# A helical minibinder against the PH domain of pac-1

A tyrosine on a short helix stood at the center of this site, with hydrophobic side chains and two aspartates close by. It belonged to the target, the PH domain of the GTPase-activating protein pac-1 from Caenorhabditis elegans. All structures and binding effects described here were inferred by computation, and none was observed in an experiment.

Target sequence: RFALPGTILQRDGVARQTWVKHQEIALGKSGKRNNWEDRWAVLCRRSLYLCVESPAYTTEKTIELGSHTRVDVCNAIVDIAYDWLSSSFSKQRHVVRIVTQNRSEHLIELNTESEMLSWISVLQSSSE

Starting binder sequence: NYEDALRAFLKIIRKIIAEYKKAKGKKGDDDDDEEFKRFIRNIGRYYNRYFHRQHRRQLRRRRQ

A model of the two together, with the target as the first chain:
Amino acid sequence: RFALPGTILQRDGVARQTWVKHQEIALGKSGKRNNWEDRWAVLCRRSLYLCVESPAYTTEKTIELGSHTRVDVCNAIVDIAYDWLSSSFSKQRHVVRIVTQNRSEHLIELNTESEMLSWISVLQSSSE
Amino acid sequence: NYEDALRAFLKIIRKIIAEYKKAKGKKGDDDDDEEFKRFIRNIGRYYNRYFHRQHRRQLRRRRQ
Repeated sequence: RFALPGTILQRDGVARQTWVKHQEIALGKSGKRNNWEDRWAVLCRRSLYLCVESPAYTTEKTIELGSHTRVDVCNAIVDIAYDWLSSSFSKQRHVVRIVTQNRSEHLIELNTESEMLSWISVLQSSSE
Repeated sequence: NYEDALRAFLKIIRKIIAEYKKAKGKKGDDDDDEEFKRFIRNIGRYYNRYFHRQHRRQLRRRRQ
């Protein structure tokens, strides 16, 4: 979903940010190999922002977002997407599943196991 | 340590997947076994429910 320009985040609320691959899927589904899109993920307070481009600077204390989707992670269920471990022989995949309180479901893929586990930790913390 | 517990559990799941694939043998598209994927998802959700609660308690105590 396209958000209005000028969304500004305070840097001191940002727990983590990096490029991920993302897809939004129907509740309880596994997703598809061809549906991944690159997004700059910013976890700030209790929201995960999935940006089309990395954000522009406005000040040293703020981050201004361009086009993005916001995922409310309050009370979300955050888990390793274990069903993606069985989907390929040639590559270990590091996929996180996020099920939101309003019943949307998101997958994000990280490049390494360490990044996946770090992201799960901060997402679970933010979901409380 | 919560991250270490997740790494240990991940090794267990990978072993289960490897044993399943060995027992099933090679088939055309492995991607289509939705029953096995659901089984793996359910094990993961059960584990996550238990250990996520332990992690949340730990974080709350740190913030106090």

The binder had 64 residues, forming two helices joined by an acidic loop. Higher residue numbers therefore belong to the target, and lower ones to the binder unless marked otherwise. At the start, Phe9, Leu10, Ile13 and Ile40 surrounded the central tyrosine, target Tyr82. The first helix also lay across target Leu85, Glu113 and Leu117, while the second faced target Asp79, Asp83 and Gln124. Each mutant was made from the best design so far and compared with it.

## The loop and the outer ends of the helices

Asp31Glu lengthened a loop residue that formed a salt bridge with target Arg33 and rested against target Ser87. The predicted effect was neutral. The glutamate had no lasting partner, while His52 gained a hydrogen bond to target Glu128. Either the loop contacts mattered little or the distant bond made up for them.

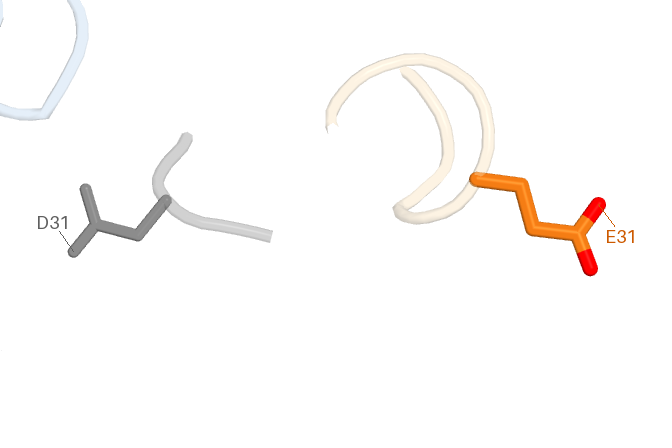
Asp31Glu, with the old binder laid onto the new pose, the old side chain gray and the new one orange; target residues, blue in other close-ups, are too distant to appear. Throughout, dashed lines are the polar contacts of just the one model drawn; the text follows the consensus of the predictions, so the two can differ.

Arg56Tyr put an aromatic ring late in the second helix, where the arginine had only grazed target Glu128. By the score, the mutant was level with the starting design. Tyr56 hydrogen-bonded to the backbone of target Gln124, and Arg14 came against target Gln92. A bond at the rim probably offered little over a bond to water.

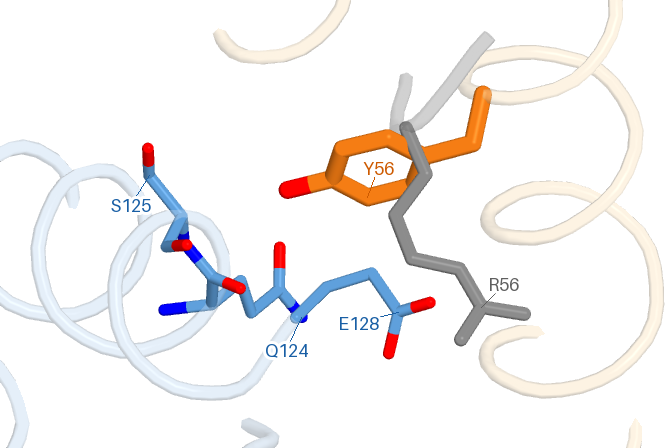
Arg56Tyr beside target Gln124, Ser125 and Glu128.

Tyr2Val and Arg56Pro were made together. Tyr2 had lain against target Gln124 and hydrogen-bonded to it, whereas Arg56 had just its faint contact with Glu128. The pair had no appreciable predicted effect. Val2 scarcely reached Gln124, Pro56 made no stable contact, and Arg7 lost its hydrogen bond to target Ser114. Both ends of the binder appeared tolerant, even of a proline, which usually disturbs a helix.

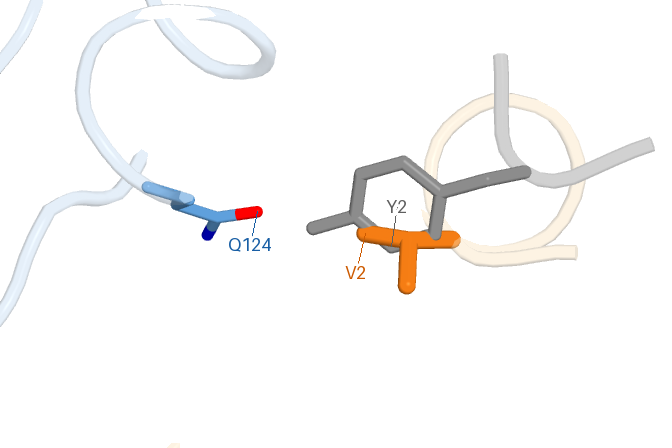
Tyr2Val with target Gln124.

## The surface around Tyr82 and its borders

Arg14Asn replaced the salt-bridge partner of target Glu113, and the accompanying Gly44Lys added a long, charged side chain where glycine had skimmed target Asp79 and Tyr82. This mutant was far inferior by the score. It could not be placed reliably on the target, so no new contacts could be read. Crowding by the lysine and loss of the salt bridge were both plausible causes.

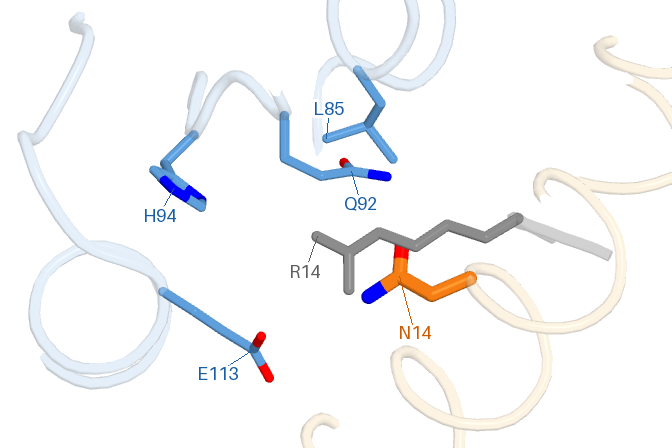
Arg14Asn with target Leu85, Gln92, His94 and Glu113.

Leu10Lys was paired with Gly44Phe. The leucine had nestled among target Ile80, Tyr82, Leu85 and Glu113, and the glycine had sat just off Asp79 and Tyr82. The predicted effect was strongly negative, and again no trustworthy arrangement emerged. Burying a charge in a hydrophobic patch is costly, and a phenyl ring may not have fitted at position 44, but the two replacements could not be judged separately.

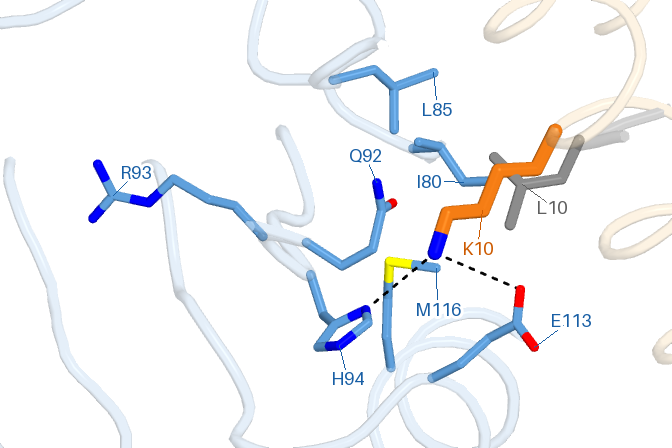
Leu10Lys among target residues including Ile80, Leu85, Glu113 and Met116.

Glu34Lys reversed a charge early in the second helix, at a residue in marginal contact with target Ser30. The score was essentially unmoved. Lys34 found no regular partner, and Leu6 gained contact with target Ile120. Arg7, Lys21 and Lys37 parted from target Ser114, Phe89 and Asp83, respectively, suggesting that these contacts were easily traded.

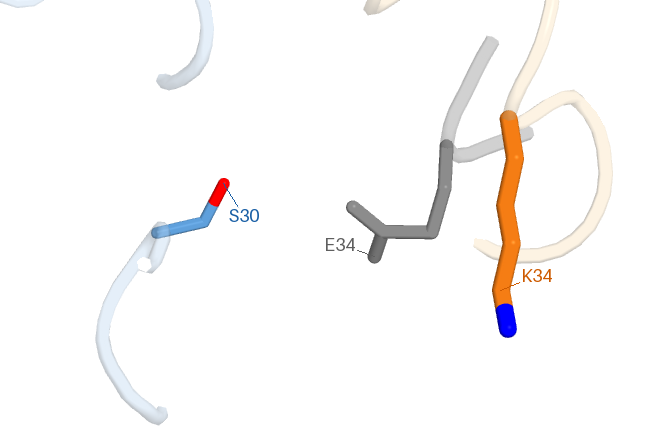
Glu34Lys near target Ser30.

Ile40Met exchanged a branched side chain lying against target Tyr82 for a longer, flexible one. The mutant was neither superior nor inferior by the score. Met40 kept the tyrosine contact, which probably preserved the position's main role, and also reached target Asp83. Among other adjustments, Asp29 gained a salt bridge to target Arg33, while Ile17 and Lys21 slipped off target Ser86 and Phe89.

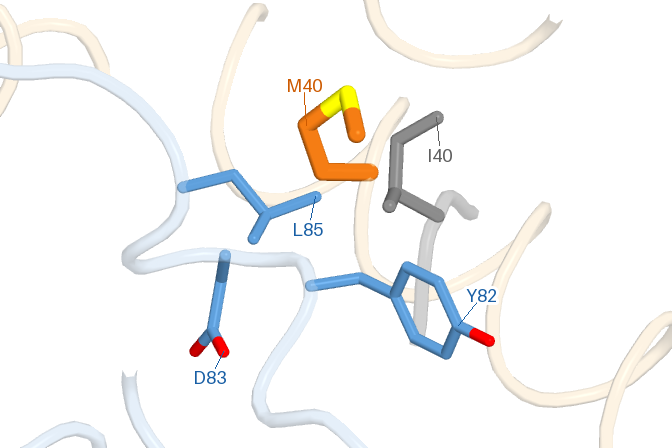
Ile40Met with target Tyr82, Asp83 and Leu85.

Leu10Phe enlarged the residue seated among target Ile80, Tyr82, Leu85 and Glu113, while Leu59Ile altered one with no sustained target contact. Their predicted effect was neutral. Phe10 kept the hydrophobic neighbors and touched target Met116 in place of Glu113, and Ile59 stayed uninvolved. Ile17, Glu34 and Ile40 gained contacts as Tyr2 and Arg7 lost some. The patch seemed to accept a larger hydrophobic group without rewarding it.

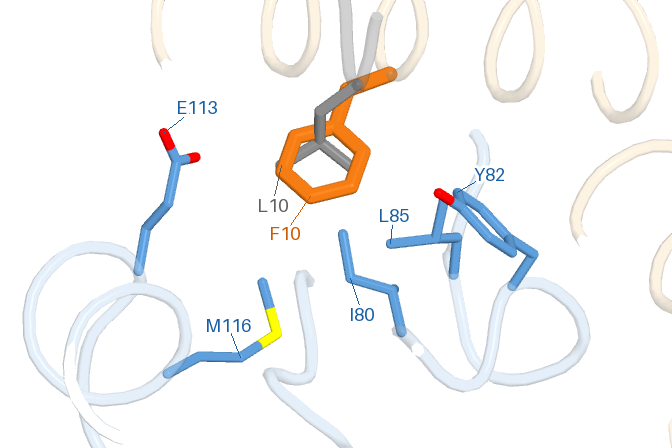
Leu10Phe among target Ile80, Tyr82, Leu85, Glu113 and Met116.

Tyr2Met and Phe9Arg removed aromatic rings that had met target Gln124 and Tyr82, respectively. The mutant scored on a par with the starting design, although the binder shifted on the target. Met2 lay against target Ser121, and Arg9 only brushed Asp79 and Tyr82. New contacts, including Glu3 with target Ser118 and Leu6 with target Ile120, may have offset the loss.

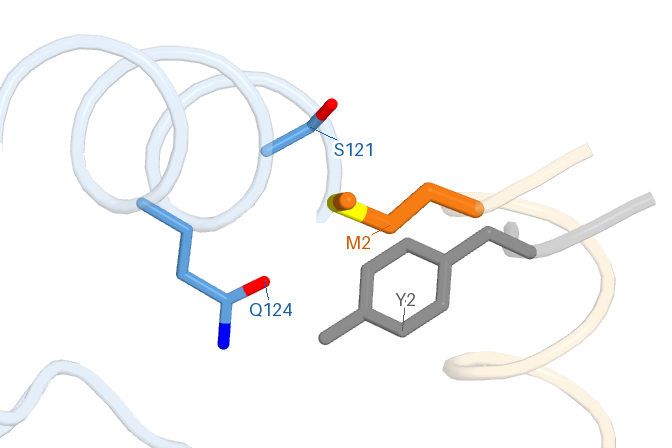
Tyr2Met with target Ser121 and Gln124.

Arg7Ile came with Asn48His. Arg7 had formed a salt bridge to target Glu113, hydrogen-bonded to Ser114 and leaned on Leu117. Asn48 had touched target Asp79 and hydrogen-bonded to Gln124 and the backbone of Val78. Little changed in the score. Ile7 retained only Leu117, while His48 lay against Asp79 and bonded to it. The original polar contacts looked dispensable, though opposing effects could have canceled.

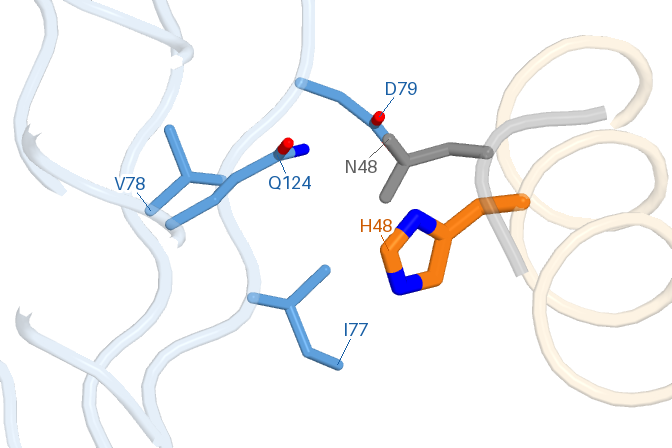
Asn48His with target Ile77, Val78, Asp79 and Gln124.

Arg14Tyr changed the arginine that paired with target Glu113 farther along the first helix. The predicted effect was negligible. Tyr14 settled against target Leu85 and Gln92 and hydrogen-bonded to the backbone of Arg93, amid other rearrangements. This salt bridge was thus apparently not essential, at least when a large side chain supplied other contacts.

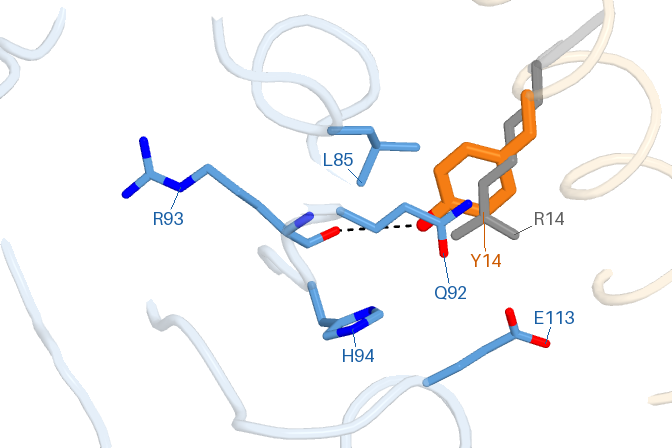
Arg14Tyr with target Leu85, Gln92, Arg93, His94 and Glu113.

Gly44Val added a small branched side chain where glycine had lightly met target Asp79 and Tyr82, and Tyr47Met replaced a residue without a steady partner. By the score, this was a tie. Val44 rested on Tyr82, Met47 stayed free, and the lost contacts included the bond from Asn48 to the backbone of target Val78. Position 44 evidently had room for valine, so any difficulty with lysine or phenylalanine probably arose from greater size or, for lysine, charge.

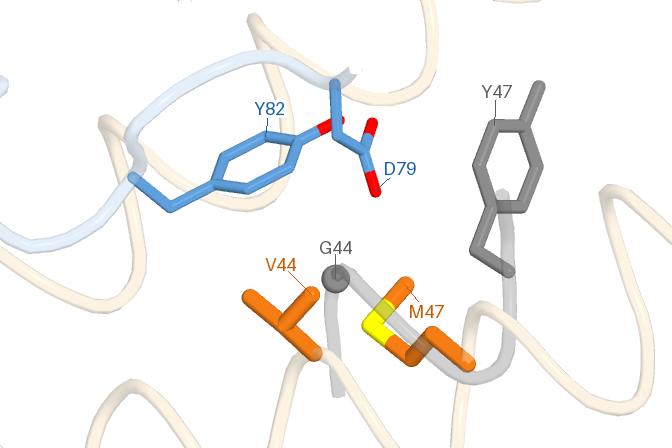
Gly44Val and Tyr47Met with target Asp79 and Tyr82.

## The second helix and the polar rim

The starting design was still the best design so far when Arg56Lys changed the basic residue hovering near target Glu128. The predicted effect was neutral. Lys56 made closer contact with the glutamate, presumably at a spot too exposed to matter much.

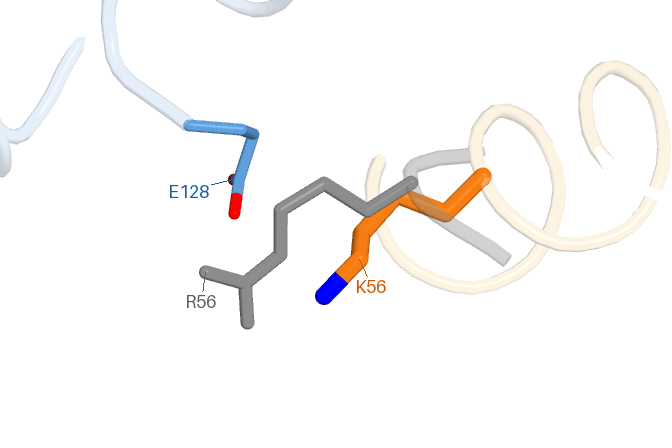
Arg56Lys beside target Glu128.

Phe9Tyr added a hydroxyl to a ring touching target Tyr82, and Arg41Ile accompanied it. Arg41 had lain against target Asp83 in a salt bridge and hydrogen-bonded to target Ser30, close to the like charge of Arg97. The mutant proved inferior by the score, and its position on the target was uncertain. Since position 9 had accepted arginine in another mutant, losing the polar contacts of Arg41 seemed the likelier cause, but neither replacement was tested alone.

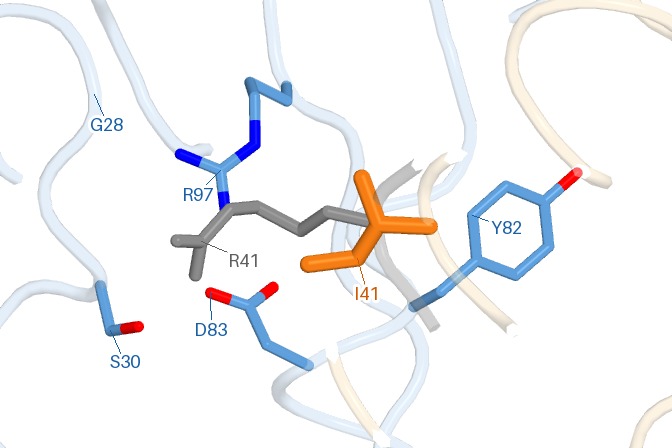
Arg41Ile with target Gly28, Ser30, Tyr82, Asp83 and Arg97.

Arg56Leu removed the charge from the residue that grazed target Glu128. The score stayed about where it was. Leu56 rested against the glutamate, and Lys21 lost touch with target Phe89. With aromatic, basic and aliphatic residues all tolerated, position 56 appeared to contribute little.

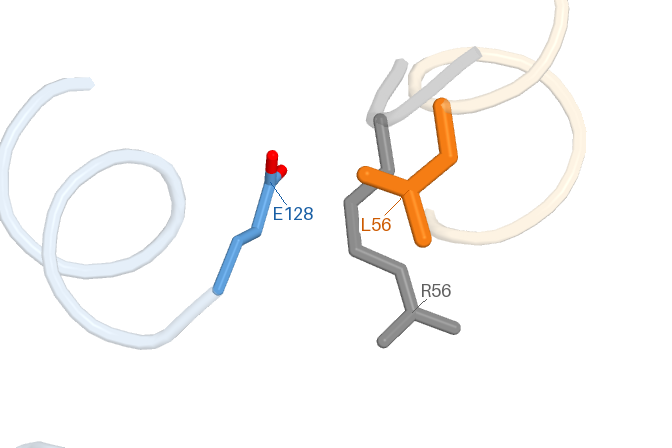
Arg56Leu beside target Glu128.

Lys37Arg kept the positive charge on a side chain lying against target Asp83. No clear predicted effect followed. Arg37 hydrogen-bonded to the backbone of Asp83 and touched target Trp84. Those gains may have been balanced by Ile17 leaving target Leu85 and Asn48 losing its bond to the backbone of target Val78.

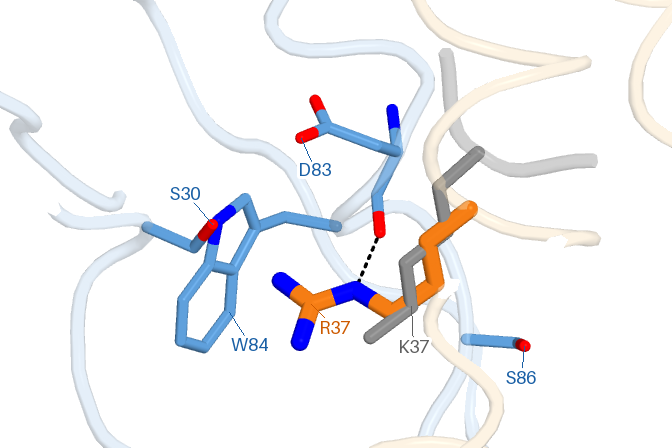
Lys37Arg with target Ser30, Asp83, Trp84 and Ser86.

Asp30Glu extended a loop residue that had leaned on target Phe89. This mutant roughly matched the best design so far in score. Glu30 held no persistent contact, while distant Arg56 formed a salt bridge with target Glu128. As at position 31, the exact loop contact seemed unimportant.

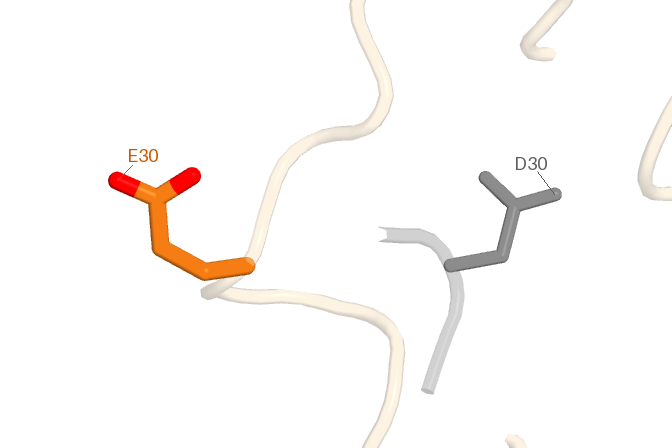
Asp30Glu, with the old binder laid onto the new pose and no target residue near enough to draw.

Asn48Gln added a methylene to the side chain that touched target Asp79 and hydrogen-bonded to Gln124 and the backbone of Val78. The predicted effect was strongly positive, and the mutant became the best design so far. Gln48 stayed against Asp79 but now bonded to target Tyr82 and the backbone of Ile80. The extra reach probably let the amide tie the target's strand and central tyrosine to the binder, through bonds that neither asparagine nor histidine had made. Lys21 left target Phe89 and His52 bonded to Glu128, but both changes had also occurred in neutral mutants.

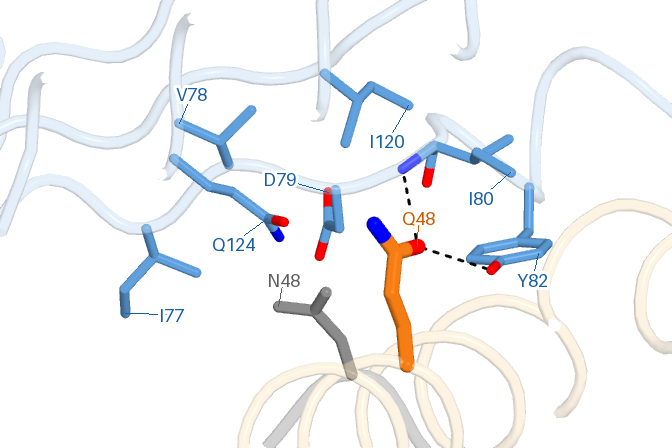
Asn48Gln with target residues including Val78, Asp79, Ile80, Tyr82 and Gln124.

With Gln48 carried forward, Lys21Asp and His52Tyr were introduced together. Lys21 now only skirted target Ser86 and Ser88, while His52 lay against target Gln124 and hydrogen-bonded to Glu128. The mutant was superior by the score, and both replacements were kept. Asp21 hydrogen-bonded to target Ser87, which Ile17 also came to touch, and Tyr52 preserved the histidine's contacts. A closer fit to the serine-rich loop or broader cover of Gln124 could have explained the gain, but neither replacement was isolated.

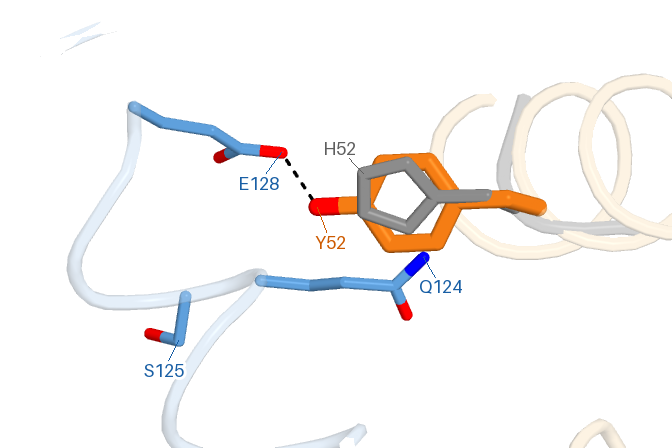
His52Tyr with target Gln124, Ser125 and Glu128.

## The interface as a whole

The best design overall carried Lys21Asp, Asn48Gln and His52Tyr. It was far superior to the starting design by the score, and its interface was predicted with confidence.

Final binder sequence: NYEDALRAFLKIIRKIIAEYDKAKGKKGDDDDDEEFKRFIRNIGRYYQRYFYRQHRRQLRRRRQ

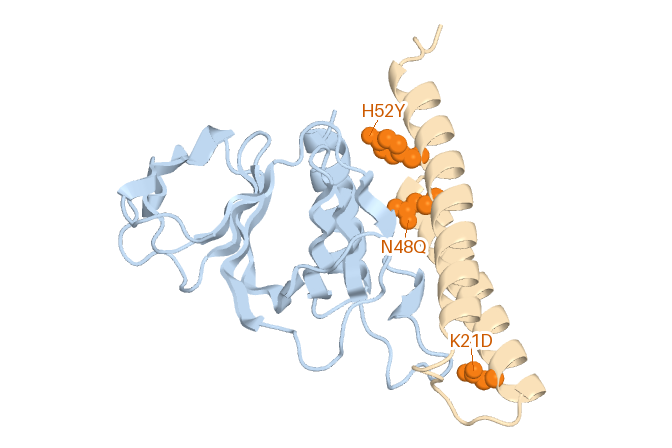
The final complex, with the target pale blue, the binder pale orange and the side chains that differ from the start as orange spheres.

The predictions favored a hydrophobic face around target Ile80, Tyr82 and Leu85, supplied by binder Phe9, Leu10, Ile13, Ile17 and Ile40. Phenylalanine at 10 and methionine at 40 were acceptable, and position 9 tolerated even arginine in a shifted pose. Beside this face, the clearest preference was for glutamine at 48, long enough to hydrogen-bond to both target Tyr82 and the Ile80 backbone. Aspartate at 21 and tyrosine at 52 were favored as a pair, facing target Ser87 at one end of the site and Gln124 and Glu128 at the other.

The predictions also supported keeping arginine at 41 opposite target Asp83, a small residue such as glycine or valine at 44, and arginine or tyrosine at 14. The combinations to avoid were Arg14Asn with Gly44Lys, Leu10Lys with Gly44Phe, and Phe9Tyr with Arg41Ile. By inference, the main hazards were bulk at 44, a buried charge at 10 and loss of the polar contacts at 41. Replacements at positions 2, 30, 31, 34, 37 and 56 left predicted binding about the same, so the predictions favored well-placed hydrogen bonds beside the central tyrosine over simply adding contacts at the rim.